# Editing a minibinder against a blue light sensor protein

The target was the blue light sensor protein from Acinetobacter populi.

Target sequence: MKHRLLYVSKAQQAWQTLDPVLMDIISEAVAFNSENNITGVLYYGHGFFVQCLEGDKPVVEHLFYQKILKDPRHHHCEILYAEDIDTLLFDQWSMKFAPVNKNIKDFFEDYHLDEFNPYLLTENTTLPFIHVLAQEPHYEVDSRR

Starting binder: SLSLKQKFKIMVTEFPDELSEEALEFYEEYFEDEDDDDLFEGLTEEEYEEFFDEHPEAIVSFIQVIIKHYGYFKKLEQ

Predicted complex (target, then binder):
């Protein structure tokens, strides 16, 4: 059974674009997802992470509870979405990267939220946000081979 | 530790064929001309980050090159 899990977290430090620690995080996620048939998107902006993971439920849960939740490079991990699914949204990417951009800024403005604070997402806005991330122009860090 | 400008220059110099047109145009417009230092003089890295929010296609292209050549760039930071 395929599973989709979205979490938000706060970066341990407000790493800047291209910071070596952020590159380590992305590279590790790409390698693990590729080896384990996990697809997804990683967003980083303004000191926040948002990650959506799709794959076999035991594998996705292992990744989250045994690796992501224990990673000291972020904290305050909160699951906003966890559902069994029939259709993948990110099946072309071991890791799609979603930088801050106009469509994401417009989403938050349309819902009267701060410029970007993913902890403000609610049950009614989380699924629409996942679809915004899925519909962004192709910003793949690594495509499936 | 390398500055953002140094990282961009290395990527444009060593891997130009792997960068998108958006990334190359971004570099040429904002970082190639050393005589434009006054335009960006004194900006913090945070101020550069806000500027990068307007150029997501370029930033992703640079990230893709770094991830593709992760071992090379990791050694440069040591």
């Amino acid at each position: 059974m395929k599973h989709r899990l979205l979490y938000v977290s706060k970066a341990q430090q407000a790493w800047q674009t291209l910071d070596p620690v952020l590159m380590d995080i992305i590279s590790e996620a790409v390698a693990f997802n590729s080896e384990n048939n996990i697809t997804g998107v990683l967003y980083y902006g303004h000191g926040f992470f948002v990650q959506c993971l799709e794959g076999d439920k035991p594998v996705v849960e292992h990744l989250f509870y045994q690796k992501i939740l224990k990673d000291p490079r972020h904290h305050h991990c909160e699951i906003l979405y966890a559902e069994d699914i029939d259709t993948l949204l990110f099946d072309q990417w071991s890791m799609k990267f979603a930088p801050v951009n106009k469509n994401i800024k417009d989403f938050f403005e349309d819902y009267h939220l701060d410029e970007f604070n993913p902890y403000l997402l609610t049950e009614n806005t989380t699924l629409p946000f996942i679809h915004v991330l899925a519909q962004e122009p192709h910003y793949e860090v690594d495509s499936r081979r | 530790s390398l500055s953002l400008k140094q990282k961009f220059k290395i990527m444009v110099t060593e891997f130009p064929d792997e960068l998108s047109e958006e990334a190359l145009e971004f570099y040429e417009e904002y970082f190639e001309d050393e005589d434009d230092d006054d335009l960006f003089e004194g900006l913090t890295e945070e101020e550069y980050e806000e500027f990068f929010d307007e150029h997501p296609e370029a930033i992703v292209s640079f990230i893709q090159v770094i991830i593709k050549h992760y071992g090379y760039f990791k050694k440069l930071e040591q």

All structures and changes in binding described here were computed, not measured.

## Round 1: Glu45Asp + Ile67Leu

Binder Glu45, in helix 3, grazed target Gln16, while Ile67, in helix 4, packed against target Met23, Ile26, Ser27 and Val141. Scored against the target, the variant showed a predicted loss in affinity. Asp45 hydrogen-bonded to Gln16, and Leu67 kept all its partners except Met23. These changes did not clearly explain the loss, and the starting design remained the baseline.

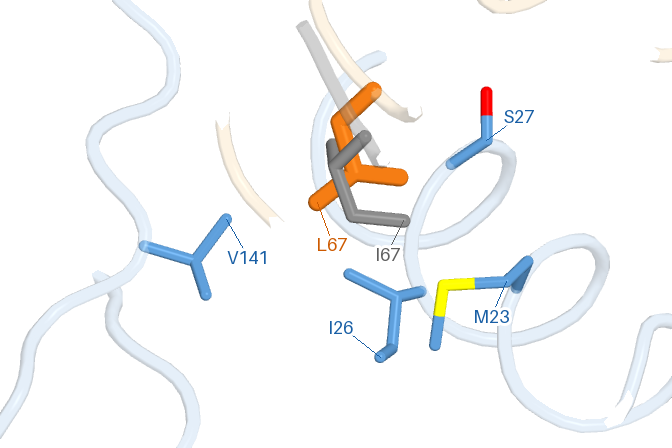
Ile67Leu beside target Met23, Ile26, Ser27 and Val141, with the old side chain gray, the new one orange and target residues blue. Dashes in these pictures mark polar contacts in a single prediction; some don't hold up in repeat predictions, and the text doesn't count them.

## Round 2: Asp36Glu + Ile66Met + Ile67Val

Binder loop residue Asp36 had no lasting target contact. In helix 4, Ile66 touched target Leu18 and Met23, and Ile67 also met Met23. The edits were predicted to leave a poorer binder than the baseline. Glu36 stayed clear, Met66 lost Leu18 and Val67 lost Met23. Flexible methionine may have fitted less well, but no edit was isolated and none was kept.

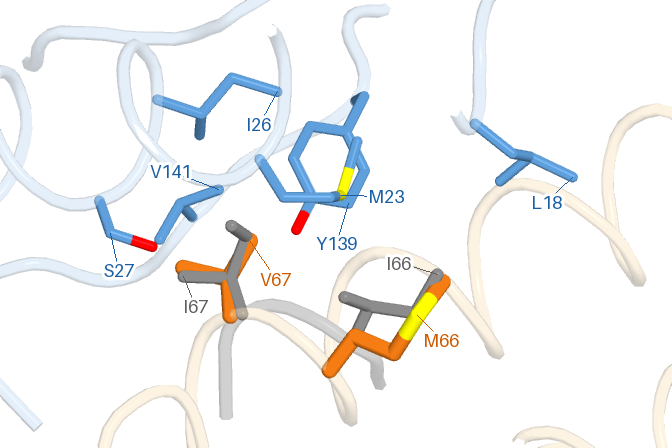
Ile66Met and Ile67Val near target Leu18, Met23, Ile26 and Val141.

## Round 3: Lys7Tyr + Glu49Ala + Glu57Tyr

Binder Lys7 hydrogen-bonded to the target's Leu18 backbone, Glu49 brushed target Gln16, and Glu57 packed against and hydrogen-bonded to target Tyr139. With these edits, the complex was expected to be much less stable. No reliable binding arrangement emerged. Bulky rings may have suited these polar positions badly, and the baseline stood.

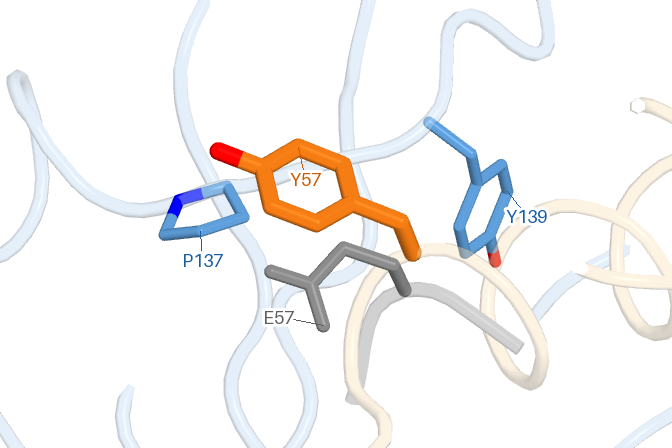
Glu57Tyr beside target Pro137 and Tyr139.

## Round 4: Ile66Met + Ile67Val + Tyr70Lys

The helix 4 edits from round 2 returned with one at binder Tyr70, which lay against target Asp24 and Ser27 and hydrogen-bonded to Asp24. Predicted binding fell far below the baseline, and the set was discarded. The binder could not be placed with confidence. The steeper fall than in round 2 pointed to Tyr70Lys: lysine could pair with aspartate, but lacked the ring's broad packing surface.

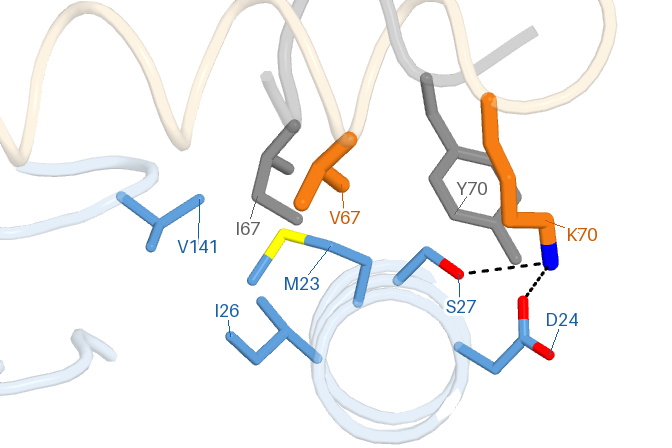
Ile67Val and Tyr70Lys near target Met23, Asp24, Ser27 and Val141.

## Round 5: Ile63His + Glu77Asp

Binder Ile63 sat among target Leu18, Met23, Phe97 and Val141, while Glu77, in helix 5, skimmed target Pro20. The variant showed a large predicted loss in affinity and was dropped. Its position on the target was uncertain. Polar histidine in such hydrophobic surroundings was the likelier cause.

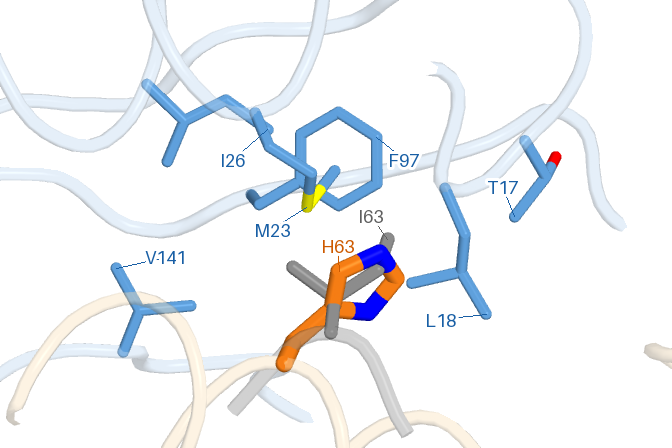
Ile63His among target Leu18, Met23, Ile26, Phe97 and Val141.

## Round 6: Ile59Tyr + Val60Lys

In binder helix 4, Ile59 rested on target Thr17, and Val60 on target Pro99 and Tyr139. The pair was predicted to make a far poorer binder, so the baseline held. No convincing complex formed in the prediction. Tyrosine may have crowded Thr17, or lysine may have pressed a charge against the two rings.

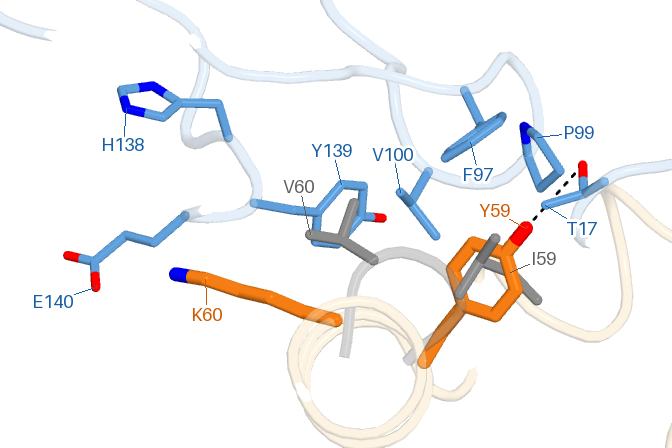
Ile59Tyr and Val60Lys near target Thr17, Pro99 and Tyr139.

## Round 7: Phe26Leu + Asp53Glu + Ile67Val

Binder Phe26, in helix 2, made no steady contact. Asp53, in helix 3, touched target Val100, and Ile67 lay between target Met23, Ile26, Ser27 and Val141. The edited complex was expected to be more stable, and all three edits entered the baseline. Leu26 stayed off the target, Glu53 kept Val100, and Val67 lost Met23. Binder Gln64 also lost its hydrogen bond to the target's Glu140 backbone. These contacts did not account for the gain.

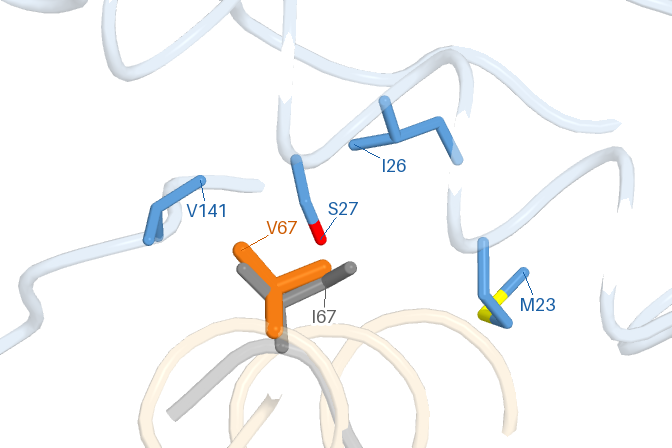
Ile67Val beside target Met23, Ile26, Ser27 and Val141.

## Round 8: Phe8Ala + Glu53Pro + Glu77Pro

Binder Phe8, Glu53 and Glu77 packed against target Leu18, Val100 and Pro20, respectively. Predicted binding was sharply down against the new baseline, which was retained. The variant had no dependable placement. Alanine removed a hydrophobic ring, and the prolines, lacking backbone NH groups, may have disrupted helices 3 and 5.

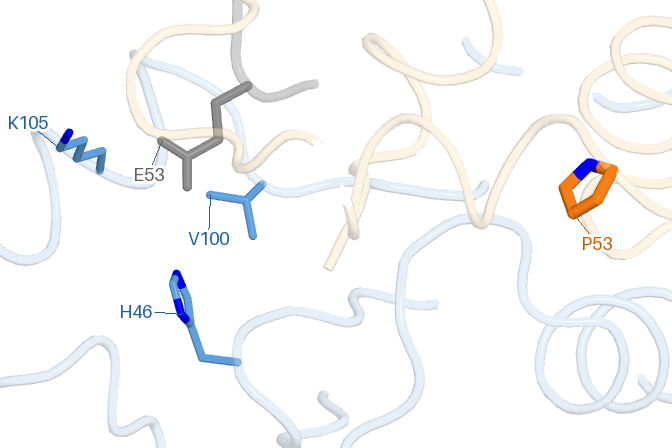
Glu53Pro near target His46, Val100 and Lys105, with the variant superimposed on the earlier design's pose.

## Round 9: Ile63Thr + Glu77Ala

Binder Ile63 contacted target Leu18, Met23 and Phe97, and Glu77 leaned on target Pro20. Scoring gave a large predicted loss in affinity, and neither edit stayed. The docking was unresolved. Threonine is branched like isoleucine but smaller and polar, so this echoed round 5, although both rounds also altered position 77.

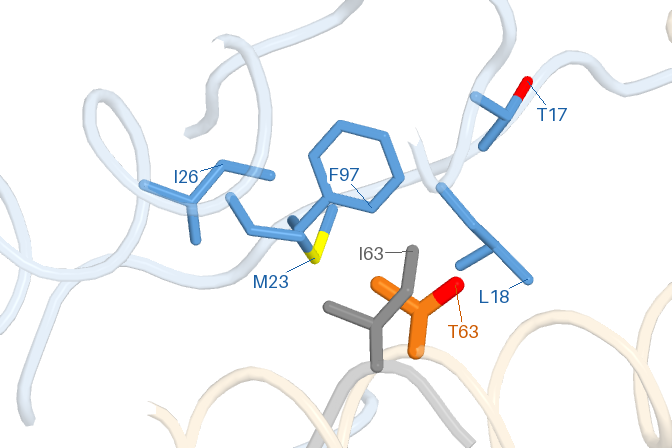
Ile63Thr near target Leu18, Met23, Ile26 and Phe97.

## Round 10: Pro56Ala + Glu57Lys

At the start of binder helix 4, Pro56 touched target Asn101 and Glu57 touched target Tyr139. The pair was predicted to leave a weaker binder and was set aside. The binder shifted: Ala56 met Val100 and Tyr139, Lys57 kept Tyr139, and binder Val60 left target Pro99. Proline's rigidity and glutamate's negative charge both suit a helix's first turn, so losing them may have unsettled it.

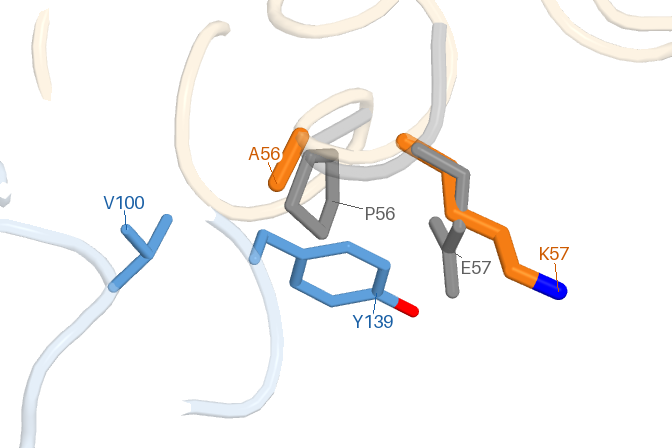
Pro56Ala and Glu57Lys near target Val100 and Tyr139, with the old binder superimposed on the new pose.

## Round 11: Phe40Leu + Glu45Asp

Binder Phe40, in a loop, had no consistent target contact, and Glu45 only just reached target Gln16. With both edits, the complex was expected to be more stable, and this became the baseline. Leu40 stayed clear, while Asp45 hydrogen-bonded to Gln16. Binder Tyr48 gained packing against target Thr17, and Ile59 against Thr17 and Leu18. A closer fit to this target loop plausibly helped, but Asp45 had made the same bond in round 1's losing pair and could not take sole credit.

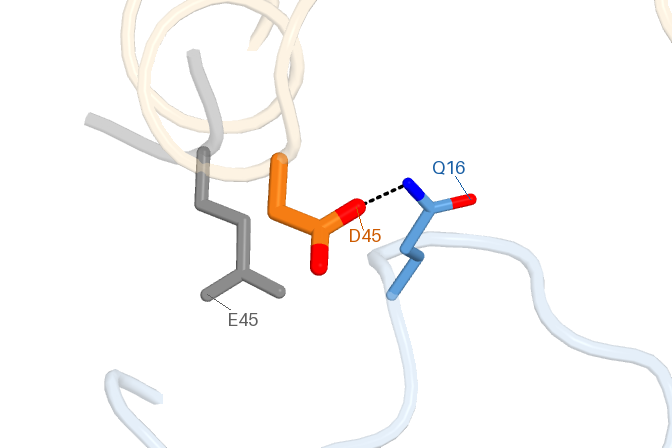
Glu45Asp beside target Gln16.

## Round 12: Glu57Asp + Val60Ile + Ile63Phe

Binder Glu57 touched target Tyr139, Val60 touched Pro99 and Tyr139, and Ile63 nestled among target Leu18, Met23, Ile26, Phe97 and Val141. Predicted binding dropped steeply, leaving the baseline unchanged. Asp57 lost contact, Ile60 traded Pro99 for Val100, and Phe63 added target Met95. Binder Glu53 lost a salt bridge it had formed with target Lys105. The larger side chains may have displaced neighboring contacts.

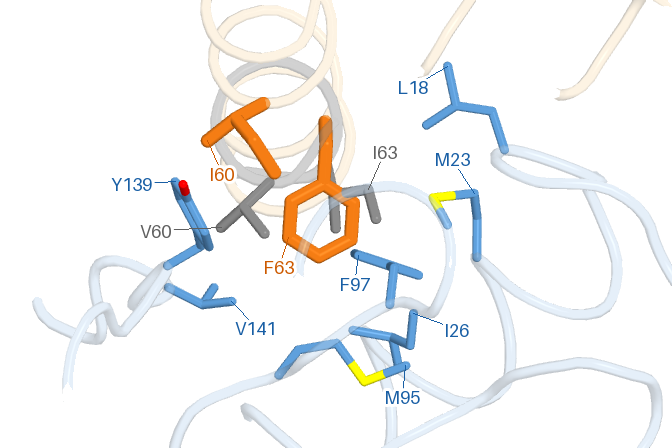
Val60Ile and Ile63Phe near target Met23, Met95, Phe97 and Tyr139.

## Round 13: Glu49Met + Val60Glu + Glu77Arg

Binder Glu49 hydrogen-bonded to the side chain and backbone of target Thr17. Val60 lay on target Pro99 and Tyr139, and Glu77 on target Pro20. The variant suffered a large predicted loss in affinity and went no further. No trustworthy binding mode appeared. Methionine could not replace the carboxylate's hydrogen bonds, and a charge at 60 may again have been unwelcome.

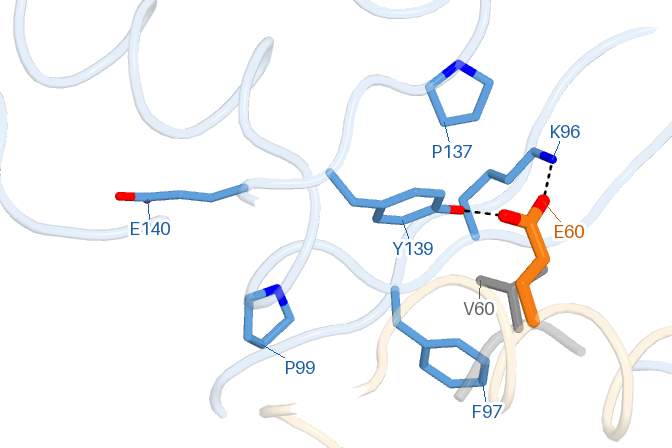
Val60Glu near target Phe97, Pro99 and Tyr139.

## Round 14: Phe52Leu + Phe62Gln + Gln64Thr

Binder Phe52 packed against target Leu18, which Phe62 only grazed. Gln64 lay along target Glu140 and Val141, its hydrogen bond to the Glu140 backbone restored. The edits were predicted to give a much poorer binder and were rejected. Gln62 met Leu18, but Leu52 scarcely reached it, and Thr64 merely brushed Val141. Binder Asp45 also lost its bond to target Gln16. The smaller residues at 52 and 64 probably lacked reach.

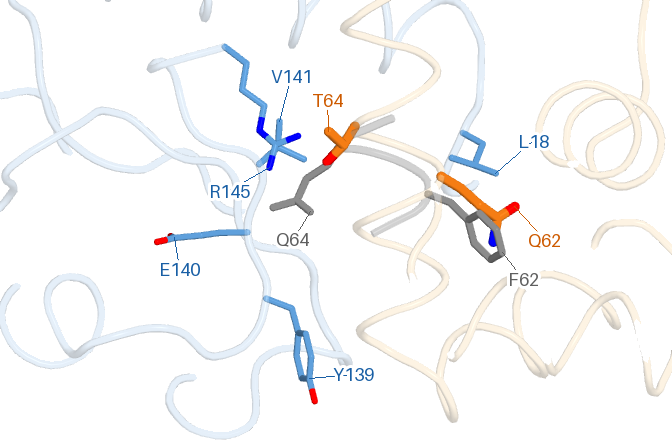
Phe62Gln and Gln64Thr near target Leu18, Glu140 and Val141.

## Round 15: Leu4Phe + Phe52Trp + Glu53Leu

Binder Leu4 and Phe52 both contacted target Leu18. Glu53 touched target Val100, hydrogen-bonded to His46 and paired with Lys105. The edited complex was expected to be less stable, so the baseline stayed. The binder moved, with Phe4 and Trp52 on Leu18 but binder Phe8 off it, and Leu53 against target Lys102. Crowding around Leu18 or the missing carboxylate could have been responsible.

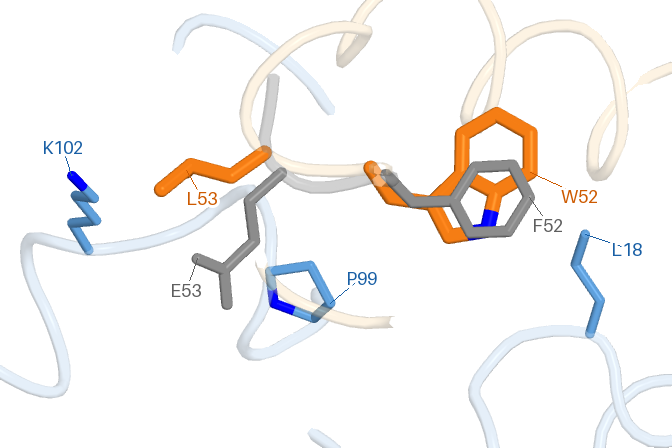
Phe52Trp and Glu53Leu near target Leu18, Pro99 and Lys102, with the old binder superimposed on the new pose.

## Round 16: Glu57Leu + Phe62Val

Binder Glu57 rested against target Tyr139, and Phe62 lightly touched target Leu18. Predicted binding was down against the baseline, and the pair was not adopted. Leu57 left Tyr139 and only skimmed target Pro137. Val62 packed against Leu18, but binder Phe8, Ile59 and Ile63 lost target Leu18, Thr17 and Ile26, respectively. Removing the ring at 62 may have loosened the binder's own packing.

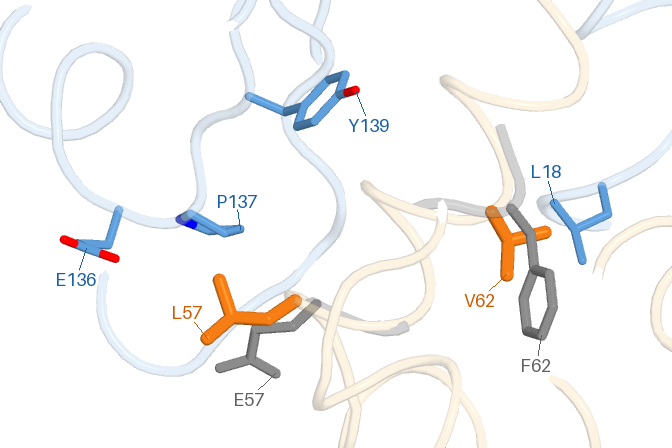
Glu57Leu and Phe62Val near target Leu18, Pro137 and Tyr139.

## What the predictions favored

The best design came from round 11 and carried Phe26Leu + Phe40Leu + Glu45Asp + Asp53Glu + Ile67Val. It was predicted to bind far better than the starting design, with a confidently modelled interface.

Final binder: SLSLKQKFKIMVTEFPDELSEEALELYEEYFEDEDDDDLLEGLTDEEYEEFFEEHPEAIVSFIQVIVKHYGYFKKLEQ

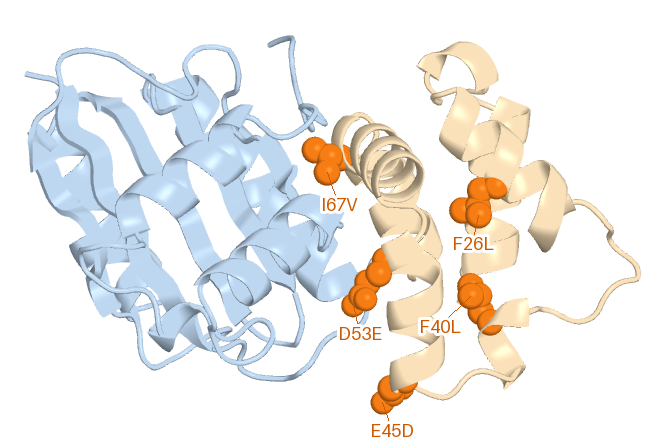
The final complex, with the target pale blue, the binder pale orange and side chains that differ from the start as orange spheres.

Because edits always came in groups, individual preferences remained inferences. The predictions favored a closely fitted aliphatic center on binder helix 4: Ile63 among target Leu18, Met23, Ile26, Phe97 and Val141, Val60 on target Pro99 and Tyr139, and Ile59, Ile66 and Val67 alongside. Binder Leu4, Phe8 and Phe52 added hydrophobic cover for target Leu18.

Around that center, they favored binder acids at 45 for target Gln16, at 49 for Thr17, and at 53 for His46 and Lys105. The best design also retained binder Gln64 on the target's Glu140 backbone, Tyr70 on target Asp24 and Ser27, and Pro56 and Glu57 at the head of helix 4.

The predictions argued against charge at binder position 60, polar residues at 63, extra bulk at either, new prolines within helices, and giving up the ring at 70 or the glutamate at 57.